Designing a minibinder against a Rad52/22 family protein

The target is a Rad52/22 family double-strand break repair protein from Chryseobacterium.

Target sequence: MGVERNQLYRLKEPFKLKWRVKSLLPDNVNPTHMVIVGYIDARQVYERLDQVVRPENWQEDYFECKGKQFCKIGIKIGDEWIWKGDSGTETFADPSKGETSDSVKRAAVHWGINKEAYELGEITIKCKMDNGYPAPCDEAGNILKGDQILAECKRIASSKSELIFDKNVLPRTIYNATVKPEEKKQRRKKSEPKIIMP

Starting binder: MTREELIQRLKDVLYGEPDIEDRVDAFEDAEEYFEDNGLDEIENKDELMDDYEESDDDDVEVQARFIHSNMRILQFLEELEKAE

Predicted structure:
């Protein structure tokens, strides 16, 4: 007997994310912001499926279409298998390798697994110098750690959905280097002398 | 490794899509270059490597420290290049 439909909501429960820092802005020496991405690995997807629907009630299948690797994840609900899938990277990768399992992670989003974090994408968050190095912070300057980073990312994403007209934001650049930090349009930061060693 | 090769290595990890190990490897390449060329030691190098070795791969502060340090090194090398 497959999983009861009323248990599927547990697939959406939050994950402890891994984080990758993509860049520091406006420059890597005196940044005011950092670009980060929250992610999970494929093992975390499998563990969630095992916990919520049990190992016997889910399966995965990989296939190629138009030069892309696809994954579909089937869950047995009642007496019926229901399948949801998505593509991975543009190049083929062995699906059994964790670092090349983008297709399974994207297919899992269709089941609600890590959907919230996946839809956030790249987030530009404030940072400040702490012990001589940049650290992520909120608008008030409080250093963020662990789950606080995800919470701040959600806050930033929510404020963006209210449309920021005075910035003429292009969709692909709304989170990146085209954001003018703190709305200060000062050239002095860009004219700072390079750091010269002896 | 030449100064020009190191400059390009640092640019690749600063402006590309590196993993954490690529950033650490570039930093280590810079340490070796500084030693081989009689330059001053990179500031706080031992503390930075200790932090990396003790951290999880996804520690945001450690990642940001390597990005910051690699950029400082790149700027130094580019200024050295201009002075020639």
């Amino acid at each position: 007997m497959g999983v009861e439909r009323n248990q599927l909501y547990r697939l959406k429960e939050p994950f402890k994310l891994k984080w990758r820092v993509k860049s520091l802005l406006p420059d890597n020496v005196n940044p005011t912001h950092m670009v980060i991405v929250g992610y999970i690995d494929a093992r975390q997807v499998y563990e969630r499926l095992d916990q919520v629907v049990r190992p016997e009630n889910w399966q995965e299948d990989y296939f190629e279409c138009k030069g892309k690797q696809f994954c579909k994840i089937g869950i047995k609900i009642g007496d019926e298998w229901i399948w949801k899938g998505d593509s991975g990277t543009e190049t083929f990768a062995d699906p059994s390798k964790g670092e090349t399992s983008d297709s399974v992670k994207r297919a899992a989003v269709h089941w609600g697994i890590n959907k919230e974090a996946y839809e956030l994408g790249e987030i530009t968050i404030k940072c400040k110098m702490d012990n001589g190095y940049p650290a992520p912070c909120d608008e008030a300057g409080n250093i963020l750690k662990g789950d606080q980073i995800l919470a701040e990312c959600k806050r930033i994403a929510s404020s963006k959905s209210e449309l920021i007209f005075d910035k003429n934001v292009l969709p692909r650049t709304i989170y990146n280097a085209t954001v003018k930090p703190e709305e200060k349009k000062q050239r002095r930061k860009k004219s700072e002398p390079k750091i010269i060693m002896p | 490794m030449t100064r020009e090769e190191l400059i390009q290595r640092l640019k690749d990890v600063l402006y590309g899509e590196p993993d954490i190990e690529d950033r650490v490897d570039a930093f280590e390449d810079a340490e070796e270059y500084f030693e081989d060329n009689g330059l001053d030691e990179i500031e706080n190098k031992d503390e930075l490597m200790d932090d990396y070795e003790e951290s999880d791969d996804d520690d945001v502060e450690v990642q940001a420290r390597f990005i910051h340090s690699n950029m400082r090194i790149l700027q130094f090398l580019e200024e050295l290049e201009k002075a020639e």

Every structure and binding outcome here comes from computation, not from experiment.

Round 1. Problem: Binder R65, in helix 4, rests against target Y133. What does the replacement R65D do? Solution: Computed binding goes down sharply, and the starting design stays. The variant has no reliable bound structure, but aspartate is probably too short to cover the tyrosine ring, and the reversed charge may also matter.

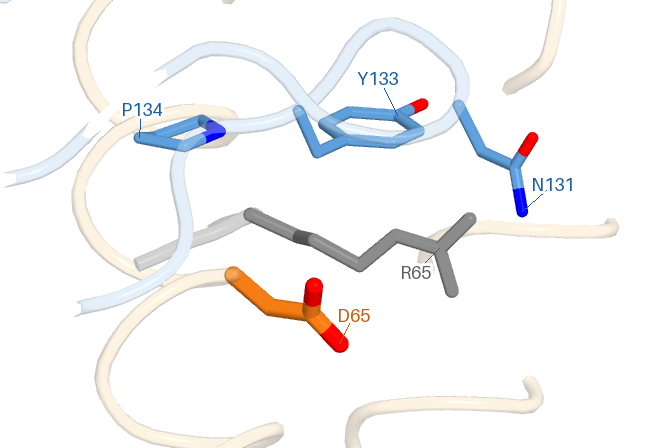
R65D, overlaid on the earlier pose near target N131, Y133 and P134, with the old side chain gray, the new one orange and target residues blue. Here and below, any dashes link polar atoms that lie close in one sampled model; the text follows the consensus of the predictions, so the two can differ.

Round 2. Problem: Binder Q63, in helix 4, hydrogen-bonds to the backbone of target W19 and V21 and also touches target R20, while binder R65 meets target Y133. How does Q63I+R65F fare? Solution: Computed binding falls steeply, and no clear binding mode emerges. Isoleucine's side chain cannot form hydrogen bonds, a plausible cost, though either replacement could be responsible.

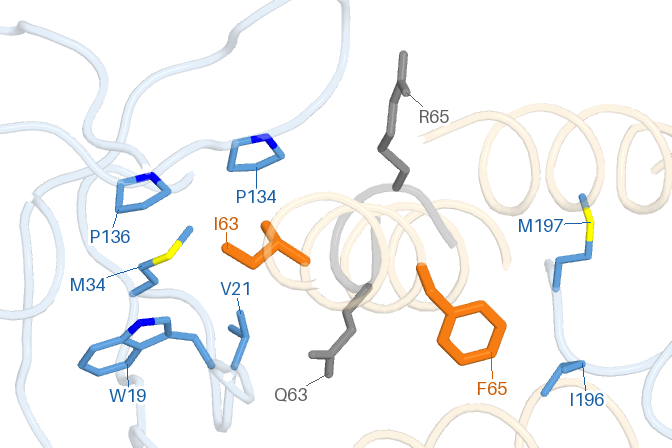
Q63I+R65F, with target W19, V21, M34, P134 and P136.

Round 3. Problem: Binder A64, in helix 4, sits against target P134. What happens with A64T? Solution: Computed binding goes down, and the binder's placement becomes uncertain. Threonine's branched, polar side chain may crowd a space suited to a methyl group.

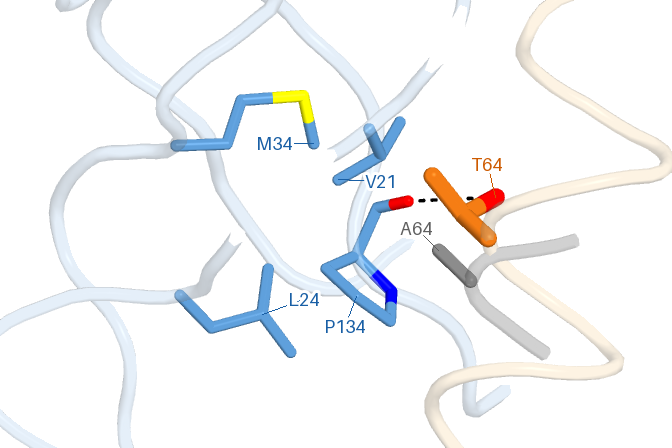
A64T among target V21, L24, M34 and P134.

Round 4. Problem: Binder R23, in helix 2, hydrogen-bonds to the backbone of target V21 and K22. Binder I67, in helix 4, contacts target V21 and L24. What follows from R23V+I67W? Solution: The pair lowers computed binding and yields no dependable structure. Valine gives up the hydrogen bonds and tryptophan may be too bulky, but their effects cannot be separated.

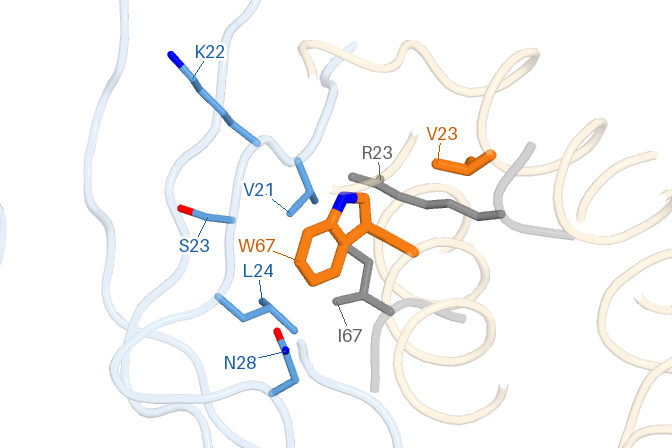
R23V+I67W beside target V21, K22, L24 and N28.

Round 5. Problem: Binder A64 offers target P134 only a methyl group. What does A64E do? Solution: Computed binding goes far down, with no convincing complex. The likely trouble is a larger, charged group in tight, nonpolar surroundings.

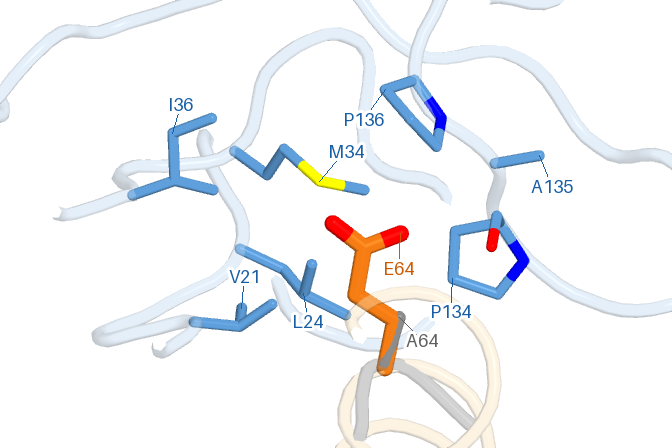
A64E, overlaid on the earlier pose near target V21, M34, P134 and P136.

Round 6. Problem: How does A64M, a nonpolar replacement at the same binder position facing target P134, compare with the start? Solution: The drop in computed binding is large, and the pose is unresolved. Since threonine, glutamate and methionine all lose to alanine, size is probably the main constraint.

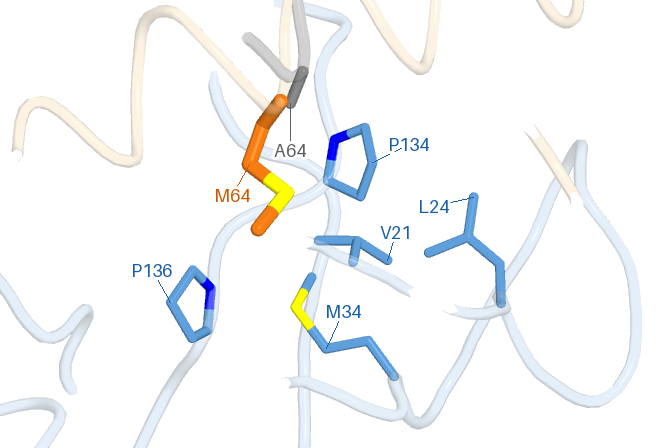
A64M with target V21, L24, M34, P134 and P136.

Round 7. Problem: Binder V60, in helix 4, nestles against target W19, V21 and P136. What comes of V60A? Solution: Computed binding goes down heavily. No trustworthy structure shows why, but alanine presumably leaves this hydrophobic patch underfilled.

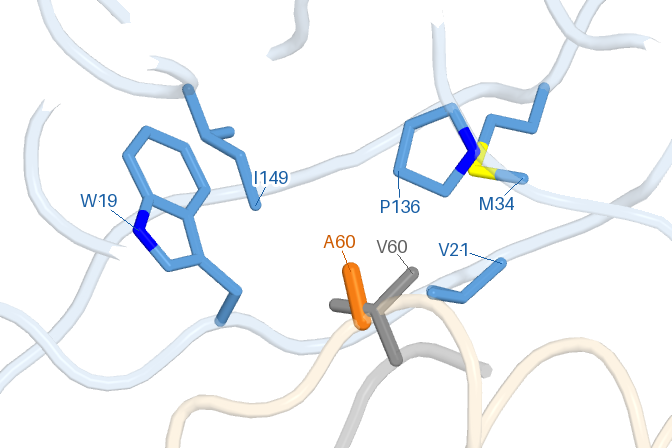
V60A facing target W19, V21, P136 and I149.

Round 8. Problem: Binder loop residue D58 lies against target K18 and W19, and binder R65 against target Y133. Which way does D58P+R65A go? Solution: Computed binding drops a long way, with no settled pose. Alanine probably loses the tyrosine contact, and proline may restrict the loop, so either could contribute.

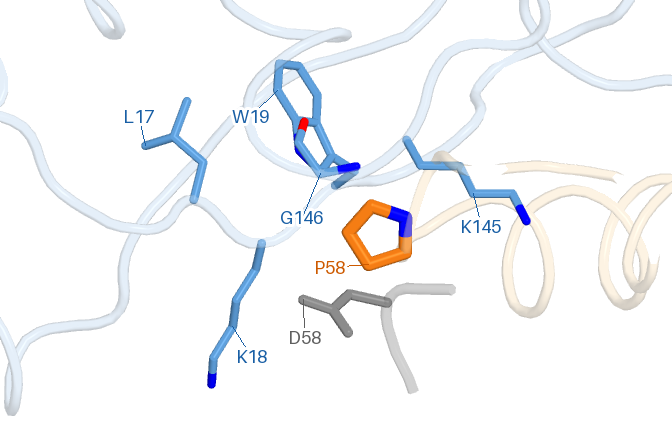
D58P, overlaid on the earlier pose near target K18, W19 and K145.

Round 9. Problem: Binder R23 reaches the backbone of target V21 and K22, and binder R65 leans on target Y133. What does R23H+R65K do? Solution: Computed binding goes up, making this the best design so far. Binder K65 keeps the tyrosine contact, probably because lysine also has a long hydrocarbon stem, while H23 has no lasting partner. The binder shifts: its E17 meets target K22, though near the like charge of target E122, and its E61 leaves target A135. The new seating may help, but neither replacement can be credited alone.

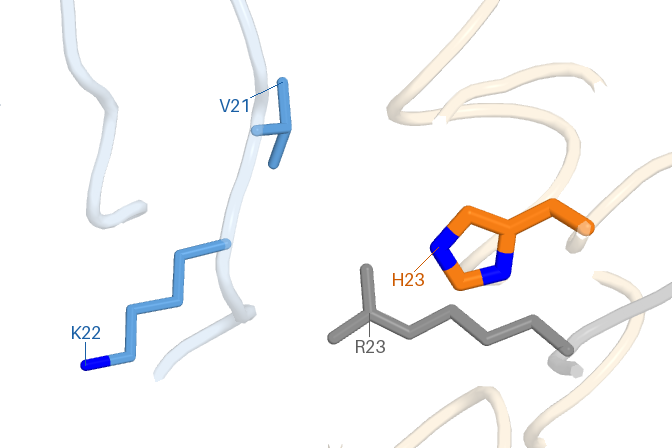
R23H beside target V21 and K22.

Round 10. Problem: In the best design so far, binder V60 touches target W19, V21 and I149. What is the effect of V60L? Solution: Computed binding goes down sharply, and the binder cannot be placed reliably. Leucine is also hydrophobic, so its extra length or different branching is the likely cause.

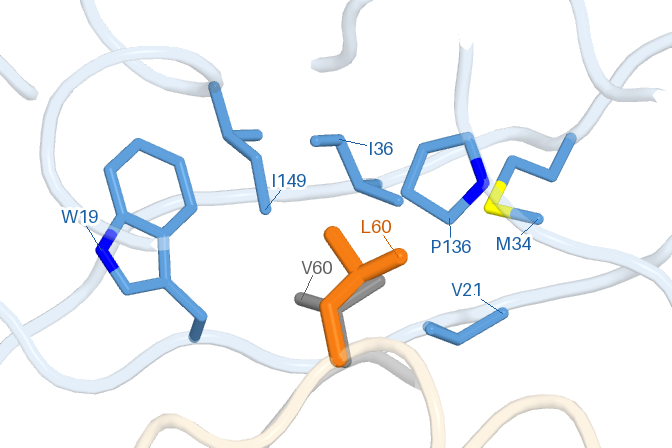
V60L, overlaid on the earlier pose among target W19, V21, P136 and I149.

Round 11. Problem: Binder D22, in helix 2, has no consistent target contact, while M71, in helix 4, lies across target L24, D27 and N28. How does D22E+M71G fare? Solution: Computed binding rises, and both replacements are carried forward. Binder E22 has no steady partner, and G71 only grazes target N28 and V29. In the shifted pose, binder I67 reaches target N28, and binder H68 hydrogen-bonds to that residue's backbone and meets target Y133. Removing methionine may let these neighbors settle, although its effect is not isolated.

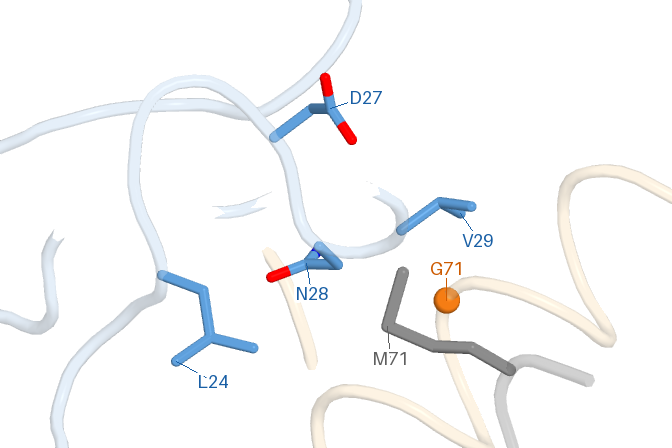
M71G with target L24, D27, N28 and V29.

Round 12. Problem: In helix 4, binder E61 now forms a salt bridge with target K145, and binder R72 touches target V29. What about E61I+R72K? Solution: Computed binding stays about level, so the pair is not kept. The pose moves, with binder I61 against target P136 and I149 and binder K72 still on target V29. Hydrophobic contact may offset the lost salt bridge.

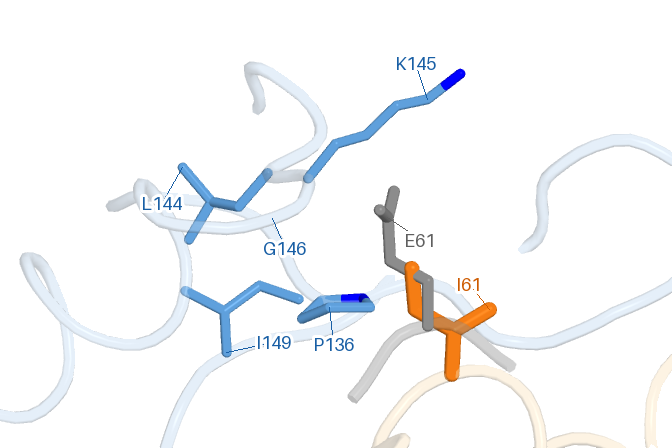
E61I near target P136, K145 and I149.

Round 13. Problem: Binder Q8, in helix 1, has no regular target contact, whereas I67 touches target V21, L24 and N28. What does Q8K+I67V do? Solution: Computed binding falls steeply, leaving no clear pose. Valine may be too short for this patch, though an indirect effect of Q8K remains possible.

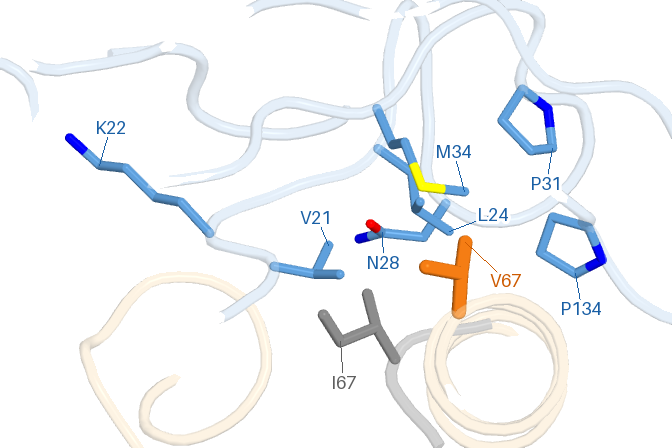
I67V, overlaid on the earlier pose near target V21, L24 and N28.

Round 14. Problem: Binder loop residue E17 brushes target K22, and binder V60 rests on target W19 and V21. What results from E17I+V60I? Solution: Computed binding goes far down. Binder I17 holds no contact, while I60 keeps valine's partners and adds target I36, P136 and I149 in a shifted pose. These contacts do not explain the drop, though the extra bulk might displace the helix.

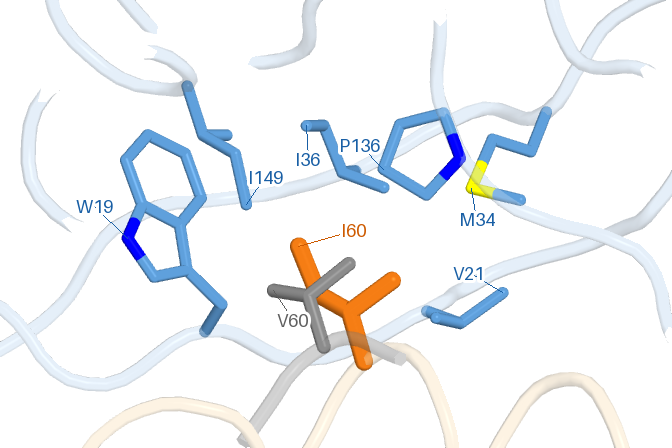
V60I among target W19, V21, I36, P136 and I149.

Round 15. Problem: Binder R9, in helix 1, has no stable target partner, and Q75, in helix 4, just reaches target V29. How does R9W+Q75M turn out? Solution: There is a large fall in computed binding and no dependable complex. Such sparse contacts offer little explanation, but replacing polar residues with hydrophobic ones might disturb the binder itself.

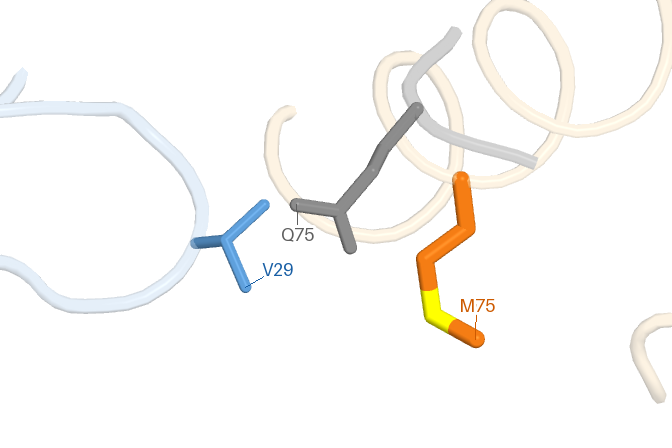
Q75M, overlaid on the earlier pose beside target V29.

Round 16. Problem: Binder L14, in helix 1, lightly contacts target N28, and binder K65 lies along target Y133. What happens with L14I+K65I? Solution: Computed binding goes down markedly, and the bound arrangement is uncertain. This fits a preference for a long, positive side chain at binder position 65, although L14I may contribute.

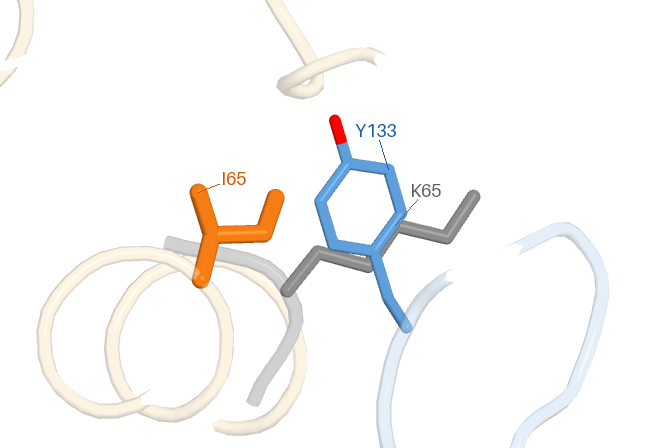
K65I beside target Y133.

Round 17. Problem: Binder D58 touches target K18 and W19 from its loop. What does D58L do? Solution: Computed binding goes up, and the replacement is kept. The pose shifts, binder L58 contacts only target K18, and binder I67 leaves target N28. Leucine may suit the hydrocarbon stem of that lysine, but the contacts alone do not account for the gain.

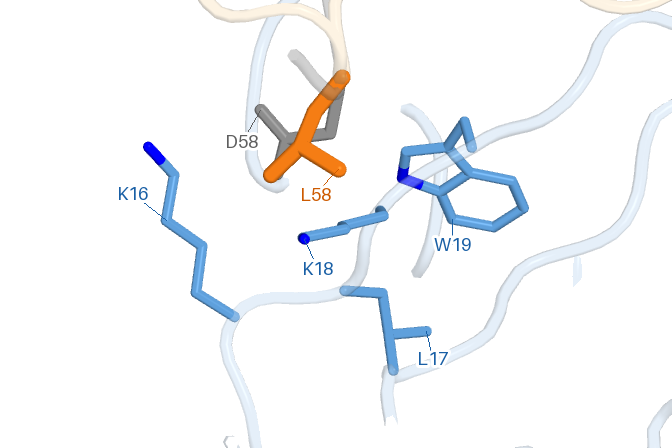
D58L with target K16, L17, K18 and W19.

The best design overall carries D22E+R23H+D58L+R65K+M71G. Its computed binding is far above that of the start, and its interface is predicted with confidence.

Final binder: MTREELIQRLKDVLYGEPDIEEHVDAFEDAEEYFEDNGLDEIENKDELMDDYEESDDLDVEVQAKFIHSNGRILQFLEELEKAE

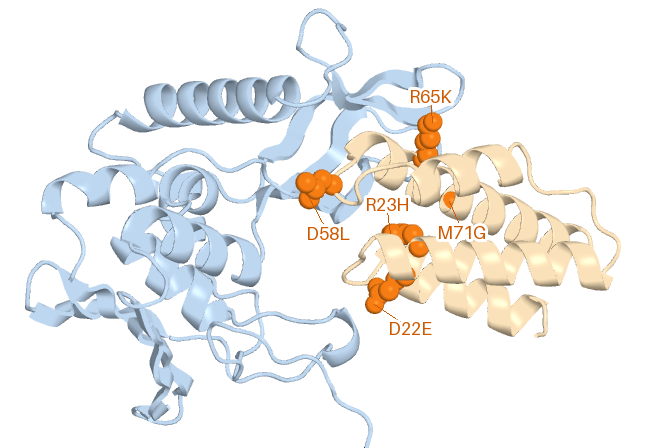
The whole final complex, with the target pale blue, the binder pale orange and side chains that differ from the start as orange spheres.

The predictions favor a binder whose helix 4 fits closely against the target's strands. They prefer valine at binder position 60, against target W19, V21, P136 and I149, and a small alanine at binder position 64. They also support keeping binder Q63 for hydrogen bonds to the backbone of target W19 and V21, and binder I67 against target V21 and L24, although both are tested only in paired replacements.

Target Y133 appears to want a long, positive lysine or arginine at binder position 65. Binder H68, never varied, links the backbone of target N28 with target Y133 and P134, while binder R72 and Q75 cover target V29. Leucine is favored over aspartate at binder position 58, and position 71 needs no large side chain. Above all, the predictions argue against enlarging binder A64, shrinking or lengthening V60, and placing a short, acidic residue at position 65.